Substitutions in a minibinder against thioredoxin

The target is thioredoxin, with the sequence: MATIEVNEQNFQETIQKDGIVLVDCWASWCGPCRAFGPTFEKASEDHPDAVFGKLDTEANQGLAAALQIQSIPTLMIFRDQILVYREAGALPAPALENLIQQVKGLDMDDVRRQVAAQQENN

The starting binder, our first baseline, is: GEPSFKDLFEEFLRAVREGDPDEAFEEFLRLYRRAWALLKAEGKLTRRIRDRAIVYFAFAFLLYVERRAAQ

Backbone model:
Amino acid sequence: MATIEVNEQNFQETIQKDGIVLVDCWASWCGPCRAFGPTFEKASEDHPDAVFGKLDTEANQGLAAALQIQSIPTLMIFRDQILVYREAGALPAPALENLIQQVKGLDMDDVRRQVAAQQENN
Amino acid sequence: GEPSFKDLFEEFLRAVREGDPDEAFEEFLRLYRRAWALLKAEGKLTRRIRDRAIVYFAFAFLLYVERRAAQ
């Protein structure tokens, strides 16, 4: 199981896939990003039913700016086209696994109801 | 109530398909900034709403860049 490249050309289609999509926003000069990379890659092997994307913020500066990425690494997780997690900071492997299990355990009907209520023209 | 960020993005989609992408994106920015400011002033710009608004901005930005390049 390998991670995929996420970039300006495929970002929207990637995060709009059904199921779980994780996006690791990183850069080569970022020490914590390089430390998190192997953890993210290993998790991709353990969860072949999810998409694990890596967004190089240096190669995609316009998208990174549009996403307001101010600190790296930043992890975003989408489930069924809904952003359900966004935090800066590297996660140790047990924390990332626990987070993925929490996302898998979400009641998506309830999540959709909450989003609909927030669309109260938010 | 006030239009959602999803609604603003969908209006942008229609506008950019029908007209000038620069004008469509300029109007989108105006409405996006207004919606953000109003929700913030009312204490309704929760972290979840903010994070989702940012994704709609990114979608609009990427579509705008694509359409401008095609012009």

All structures and outcomes described here are computed, and none has been measured.

Trial 1 puts threonine in place of the binder's Ser4 and tyrosine in place of both Arg47 and Ile54. On the target, Ser4 touches Gln119, Ile54 lies against Leu67 and Gln68, and Arg47 forms a salt bridge to Glu87 and a hydrogen bond to the Arg86 backbone. Predicted affinity falls sharply. The variant has no reliable placement, and the three effects cannot be separated.

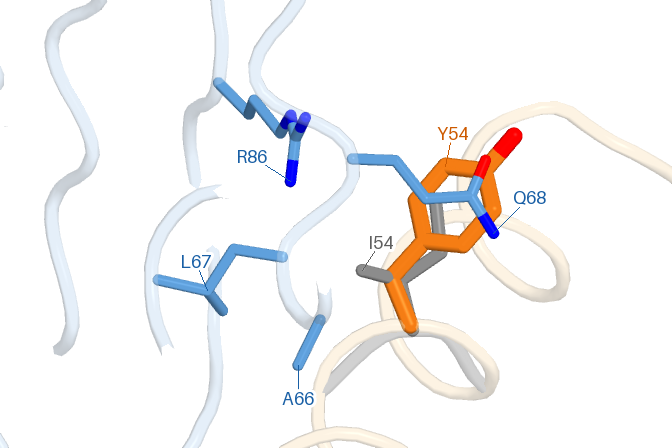
Tyrosine (orange) in place of Ile54 (gray), overlaid on the baseline pose, with target Ala66, Leu67, Gln68 and Arg86 in blue. These views use one predicted model apiece and draw its polar contacts as dashes; the discussion ignores those that don't recur across predictions.

Trial 2 puts methionine in place of Leu62, which sits in the binder's third helix against target Glu8, Phe11 and Leu63. Computed binding goes down steeply. No dependable bound structure emerges, but this patch may prefer compact, branched leucine to a longer, flexible chain.

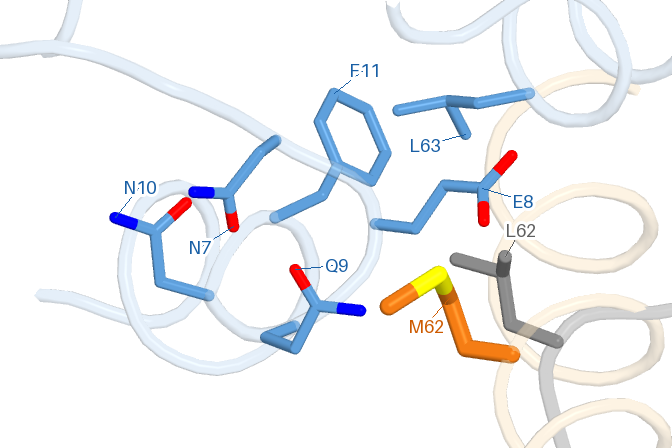
Methionine in place of Leu62, near target Glu8, Phe11 and Leu63.

Trial 3 tests phenylalanine in place of Arg47, the third-helix partner of target Arg86 and Glu87. The variant is far less likely to bind, by the model. Its position is uncertain, but a phenylalanine side chain can form neither a salt bridge nor a conventional hydrogen bond, which probably explains the loss.

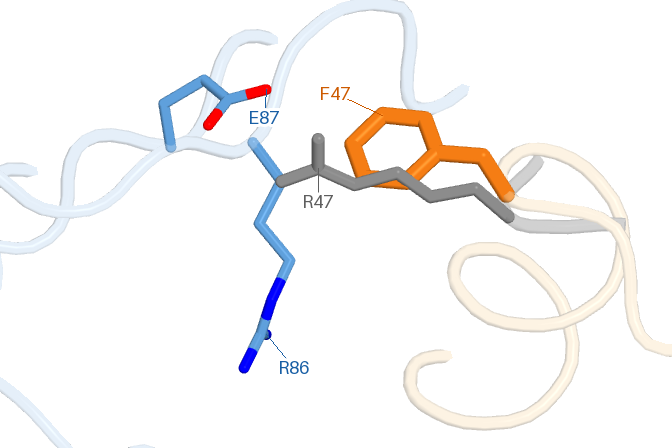
Phenylalanine in place of Arg47, near target Arg86 and Glu87.

Trial 4 puts leucine in place of neighbouring Arg48, which hydrogen-bonds to target Gln114. Predicted affinity rises greatly, and this becomes the baseline. Leu48 nestles against target Val111, Gln114 and Val115. Binder Val55 also gains target Leu83, while binder Leu39 trades target Asn122 for Gln118. The two target valines offer a nonpolar surface that likely suits leucine better than charged arginine.

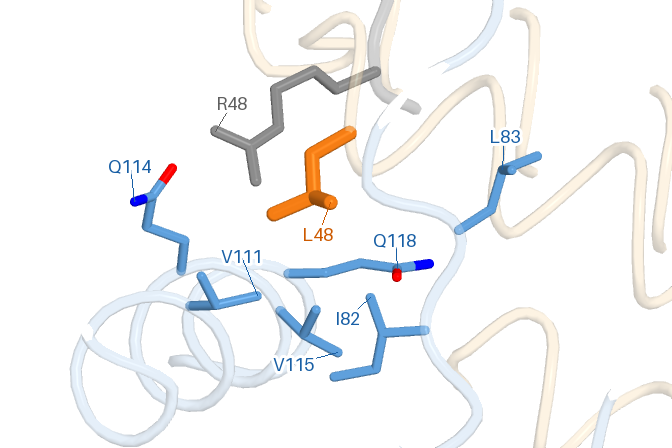
Leucine in place of Arg48, near target Val111, Gln114 and Val115.

Trial 5 combines lysine in place of Arg47, isoleucine in place of Phe57 and serine in place of Phe59, all in the third helix. On the target, Arg47 holds Arg86 and Glu87, Phe57 touches Ala66, and Phe59 covers Phe11, Gln12 and Ile15. The modelled interaction gets much weaker. Lys47 keeps both polar links, but Ile57 has no lasting contact, Ser59 only hydrogen-bonds to target Gln12, and binder Leu48 loses target Val111 and Gln114. Lost nonpolar packing is the likely cost, though no substitution is isolated.

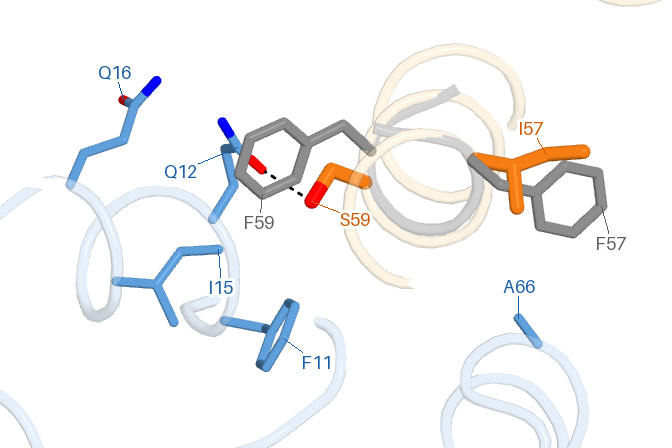
Serine in place of Phe59 and isoleucine in place of Phe57, near target Phe11, Gln12, Ile15 and Ala66.

Trial 6 has asparagine in place of Arg47, isoleucine in place of Phe59 and tryptophan in place of Leu62. The arginine pairs with target Glu87, and the other two share target Phe11. Predicted binding is greatly reduced. The model cannot settle on a complex, in keeping with the earlier single substitutions at binder positions 47 and 62.

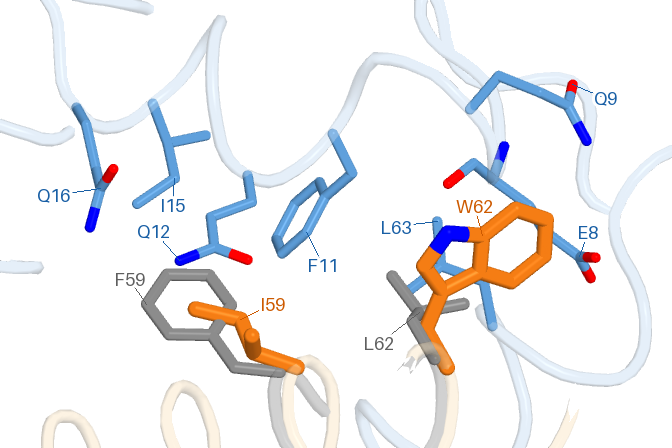
Tryptophan in place of Leu62 and isoleucine in place of Phe59, overlaid on the baseline pose, near target Glu8, Phe11, Ile15 and Leu63.

Trial 7 puts methionine in place of Arg52, leucine in place of Val55 and tryptophan in place of Phe57. From the third helix, Arg52 touches target Val115, Val55 meets target Phe78 and Leu83, and Phe57 rests on target Ala66. Computed binding goes far down. There is no trustworthy structure to explain why, although added bulk at 55 or 57 could crowd the interface.

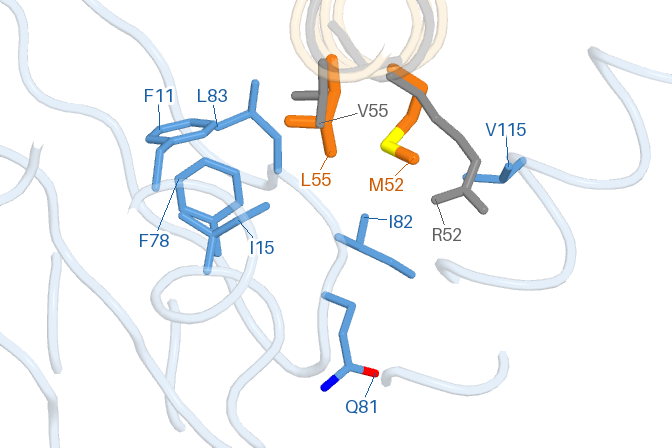
Leucine in place of Val55 and methionine in place of Arg52, near target Phe78, Leu83 and Val115.

Trial 8 brings leucine in place of Trp36, methionine in place of Ala58 and serine in place of Phe61. Trp36, in the second helix, has no stable target contact. In the third, Ala58 faces target Leu67, and Phe61 covers target Gly62 and Ala66. Predicted affinity falls a long way, and the binder's placement becomes unclear. Crowding at 58, lost packing at 61 and a disturbed binder fold are all possible causes.

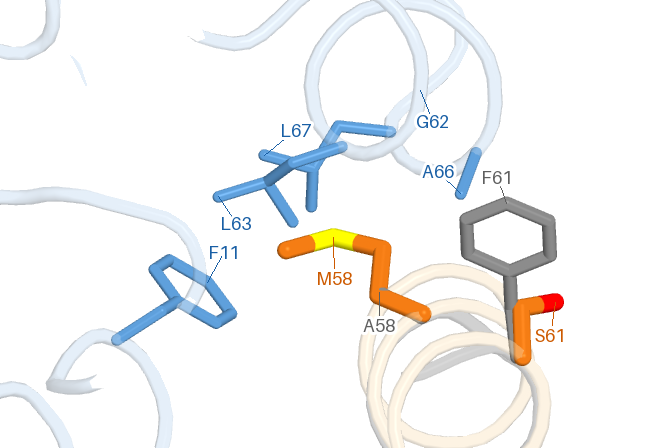
Methionine in place of Ala58 and serine in place of Phe61, overlaid on the baseline pose, near target Gly62, Ala66 and Leu67.

Trial 9 tests tryptophan in place of Phe5, a first-helix residue touching target Gln118. By the model, the variant is much less likely to bind. No convincing complex forms, and the old contact hardly explains so large an effect. Perhaps the bigger ring upsets the binder's own packing.

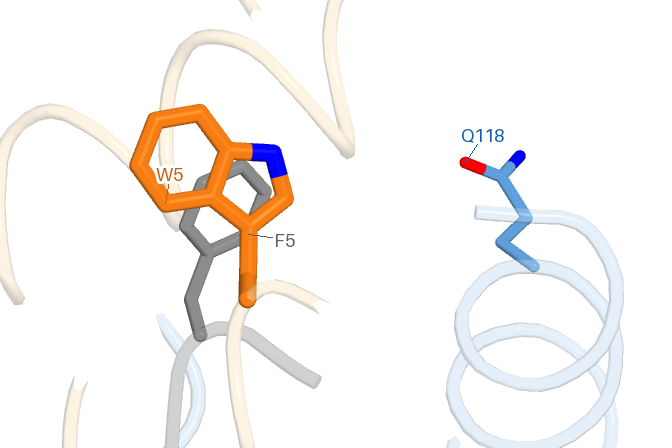
Tryptophan in place of Phe5, near target Gln118.

Trial 10 puts asparagine in place of Arg52, which in this baseline leans on target Val115. The modelled interaction gets stronger, and the substitution is carried forward. Asn52 lies against target Leu83 and hydrogen-bonds to its backbone, while binder Ser4 gains target Gln118. Arginine made such a bond in the starting design, but the shorter side chain may hold it more readily alongside binder Leu48.

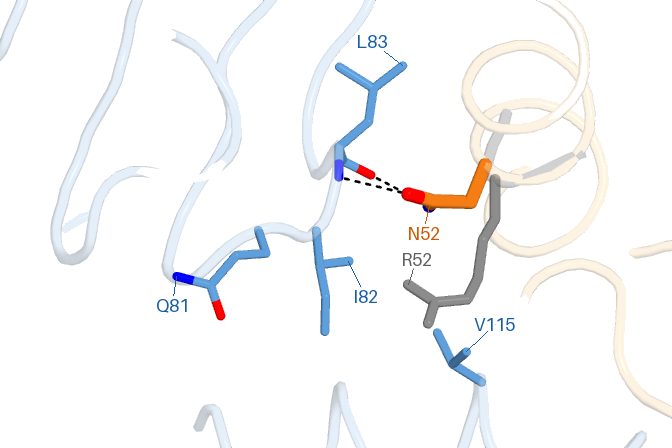
Asparagine in place of Arg52, near target Ile82, Leu83 and Val115.

Trial 11 combines phenylalanine in place of Ile49, methionine in place of Val55 and arginine in place of Phe59. On the target, Ile49 touches Gln118, Val55 meets Phe78 and Leu83, and Phe59 spans Phe11, Gln12, Ile15 and Gln16. Predicted binding is sharply reduced. Phe49 and Met55 reach additional target residues, but Arg59 keeps only Gln12, the binder shifts, and its Ser4, Phe5 and Leu39 lose target Gln118. A charge beside the nonpolar patch, or extra bulk, may displace the helix. New local contacts need not mean a better overall fit.

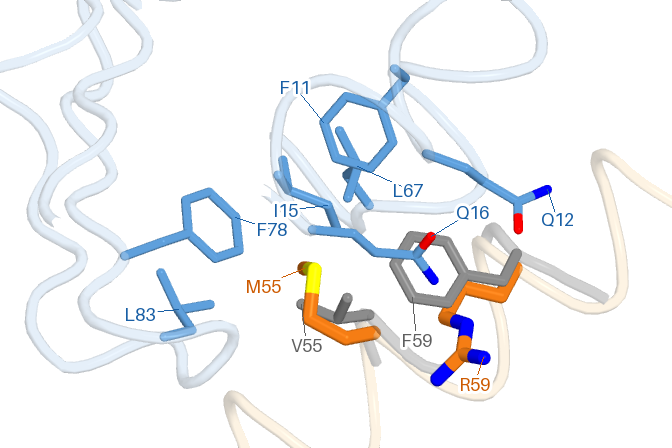
Methionine in place of Val55 and arginine in place of Phe59, near target Phe11, Gln12, Leu67, Phe78 and Leu83.

Trial 12 combines lysine in place of Arg47, tyrosine in place of Phe57 and methionine in place of Phe59. Their target partners are, respectively, Arg86 and Glu87, Ala66, and the patch around Phe11 and Ile15. Computed binding goes up, and all three enter the baseline. Lys47 preserves both polar links, Tyr57 stays on Ala66, and Met59 covers target Phe11, Gln12 and Ile15, though not Gln16. None earns the credit alone. Since trial 5 also had Lys47, the contrast suggests that retaining packing at 57, 59 or both matters.

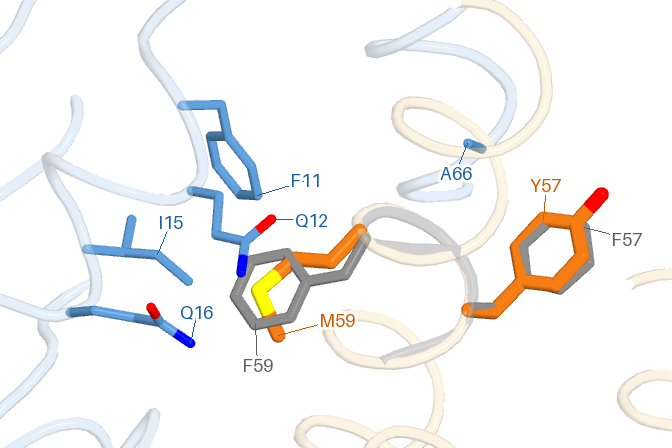
Methionine in place of Phe59 and tyrosine in place of Phe57, near target Phe11, Gln12, Ile15 and Ala66.

Trial 13 puts phenylalanine in place of Leu48, now against target Gln114 and Val115. Predicted binding is essentially unchanged, so leucine stays. The ring meets target Ile82, Val111 and Val115. Binder Glu2 and Lys44 gain target Asn122 and Asn121, respectively, while binder Asp51 loses target Leu83. This surface apparently accepts either hydrophobic shape.

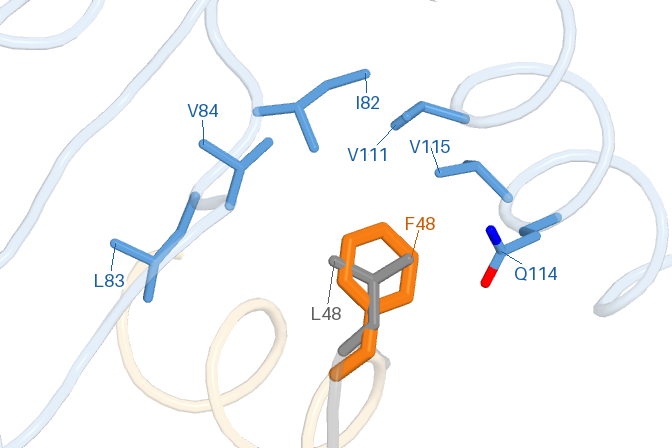
Phenylalanine in place of Leu48, near target Ile82, Val111, Gln114 and Val115.

Trial 14 has threonine in place of Ser4, histidine in place of Lys47 and tyrosine in place of Leu62. On the target, Ser4 grazes Gln119, Lys47 holds Arg86 and Glu87, and Leu62 meets Glu8, Phe11 and Leu63. The modelled interaction gets far weaker. Thr4 gains contacts around target Gln118, but His47 loses both polar links. Tyr62 leaves Phe11 and hydrogen-bonds to the backbone of target Gly62 and Leu63, while binder Phe61 loses its contacts. The new bonds seemingly cannot repay the lost salt bridge and packing.

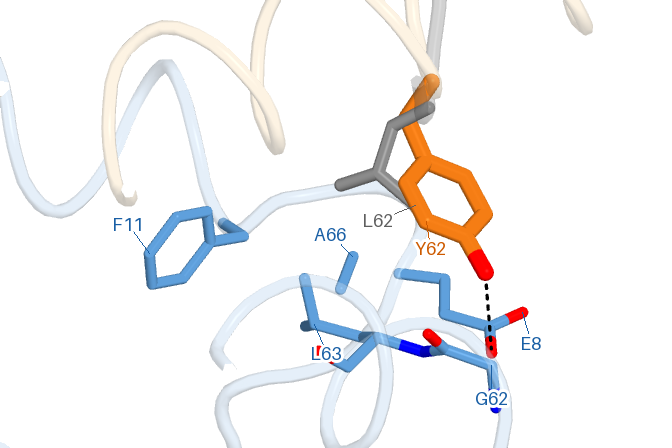
Tyrosine in place of Leu62, near target Glu8, Phe11, Gly62 and Leu63.

Trial 15 tests glycine in place of Lys44, a loop residue that brushes target Glu120. Predicted affinity falls. Gly44 makes no persistent contact, and target Gln114 touches binder Leu45 instead of Leu48. Glycine may loosen the loop leading into the third helix.

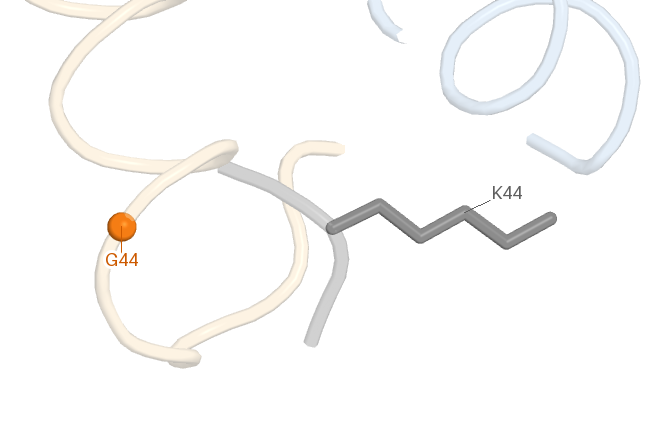
Glycine in place of Lys44, with the baseline binder overlaid on the new pose and no target residue near enough to draw.

Trial 16 puts isoleucine in place of Val55, which contacts target Phe78 and Leu83. Computed binding holds about level, and valine stays. Isoleucine keeps the same partners, so its extra carbon seems to fit without adding much.

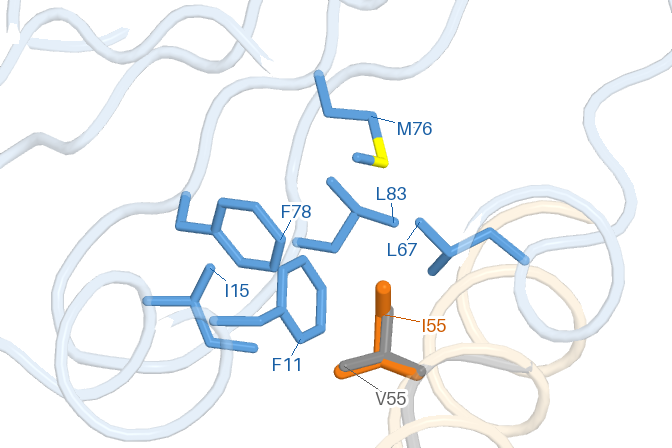
Isoleucine in place of Val55, near target Phe78 and Leu83.

Trial 17 has histidine in place of Phe61, which lies over target Gly62 and Ala66. Predicted affinity stays about the same, and the baseline is retained. Histidine only skims Ala66, suggesting that close packing here is dispensable.

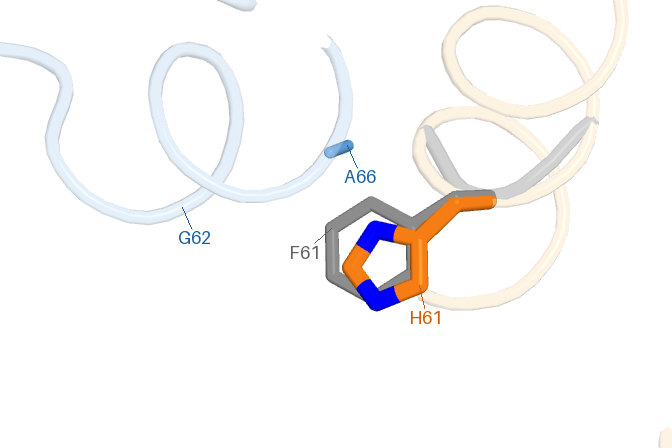
Histidine in place of Phe61, near target Gly62 and Ala66.

Trial 18 puts histidine in place of Gly1, at the binder's tip, in faint contact with target Gln119 and Asn121. Predicted binding is effectively unchanged, so glycine remains. His1 merely grazes target Gln118, and this chain end probably contributes little.

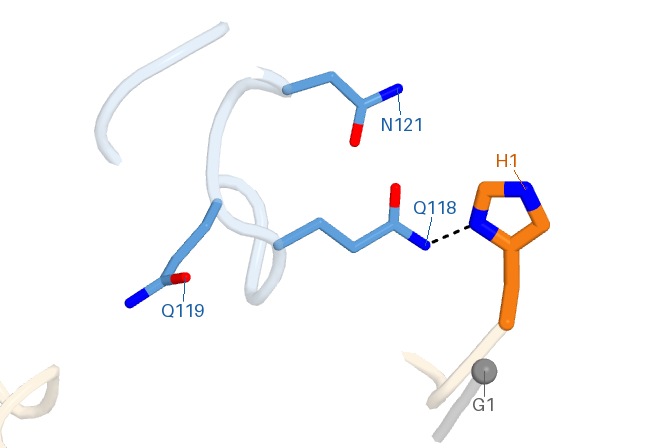
Histidine in place of Gly1, near target Gln118, Gln119 and Asn121.

The best design overall is the baseline from trial 12, carrying the new residues Lys47, Leu48, Asn52, Tyr57 and Met59. Its predicted binding is greatly improved over the start, and its interface is modelled with confidence.

Its sequence is: GEPSFKDLFEEFLRAVREGDPDEAFEEFLRLYRRAWALLKAEGKLTKLIRDNAIVYYAMAFLLYVERRAAQ

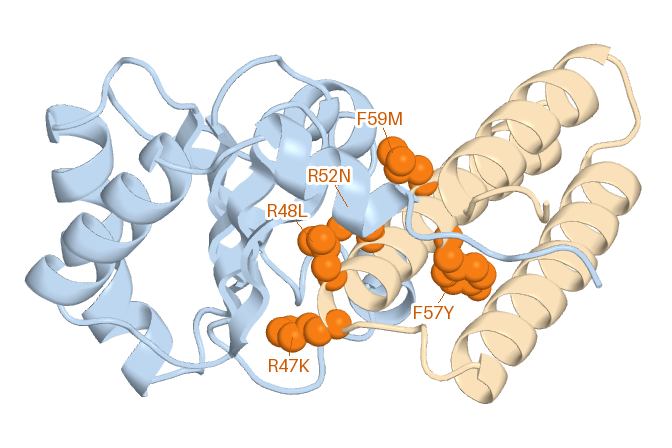
The whole final complex, with the target pale blue, the binder pale orange and the side chains that differ from the start as orange spheres.

The predictions favor an interface carried by the binder's third helix, with polar anchors on the target's strands. Position 47 calls for lysine or arginine to reach target Glu87 and the Arg86 backbone. Asparagine at 52 bonds to the backbone of target Leu83, with binder Asp51 resting alongside.

Around these anchors, the predictions favor nonpolar side chains of fitting size: leucine or phenylalanine at 48 against target Val115, valine or isoleucine at 55 against target Phe78 and Leu83, methionine or phenylalanine at 59 over target Phe11 and Ile15, and leucine at 62 against target Phe11 and Leu63. Binder Ile54, Ala58 and aromatic residues at 57 and 61 cover the target helix around Ala66 and Leu67, with histidine tolerated at 61.

Single substitutions argue against phenylalanine at binder position 47, arginine at 48, methionine at 62, tryptophan at 5 and glycine at 44. Other uncharged residues at 47, serine or arginine at 59, and bulkier residues at 54, 58 or 62 also look unfavorable in the predictions, though that evidence comes only from combined substitutions.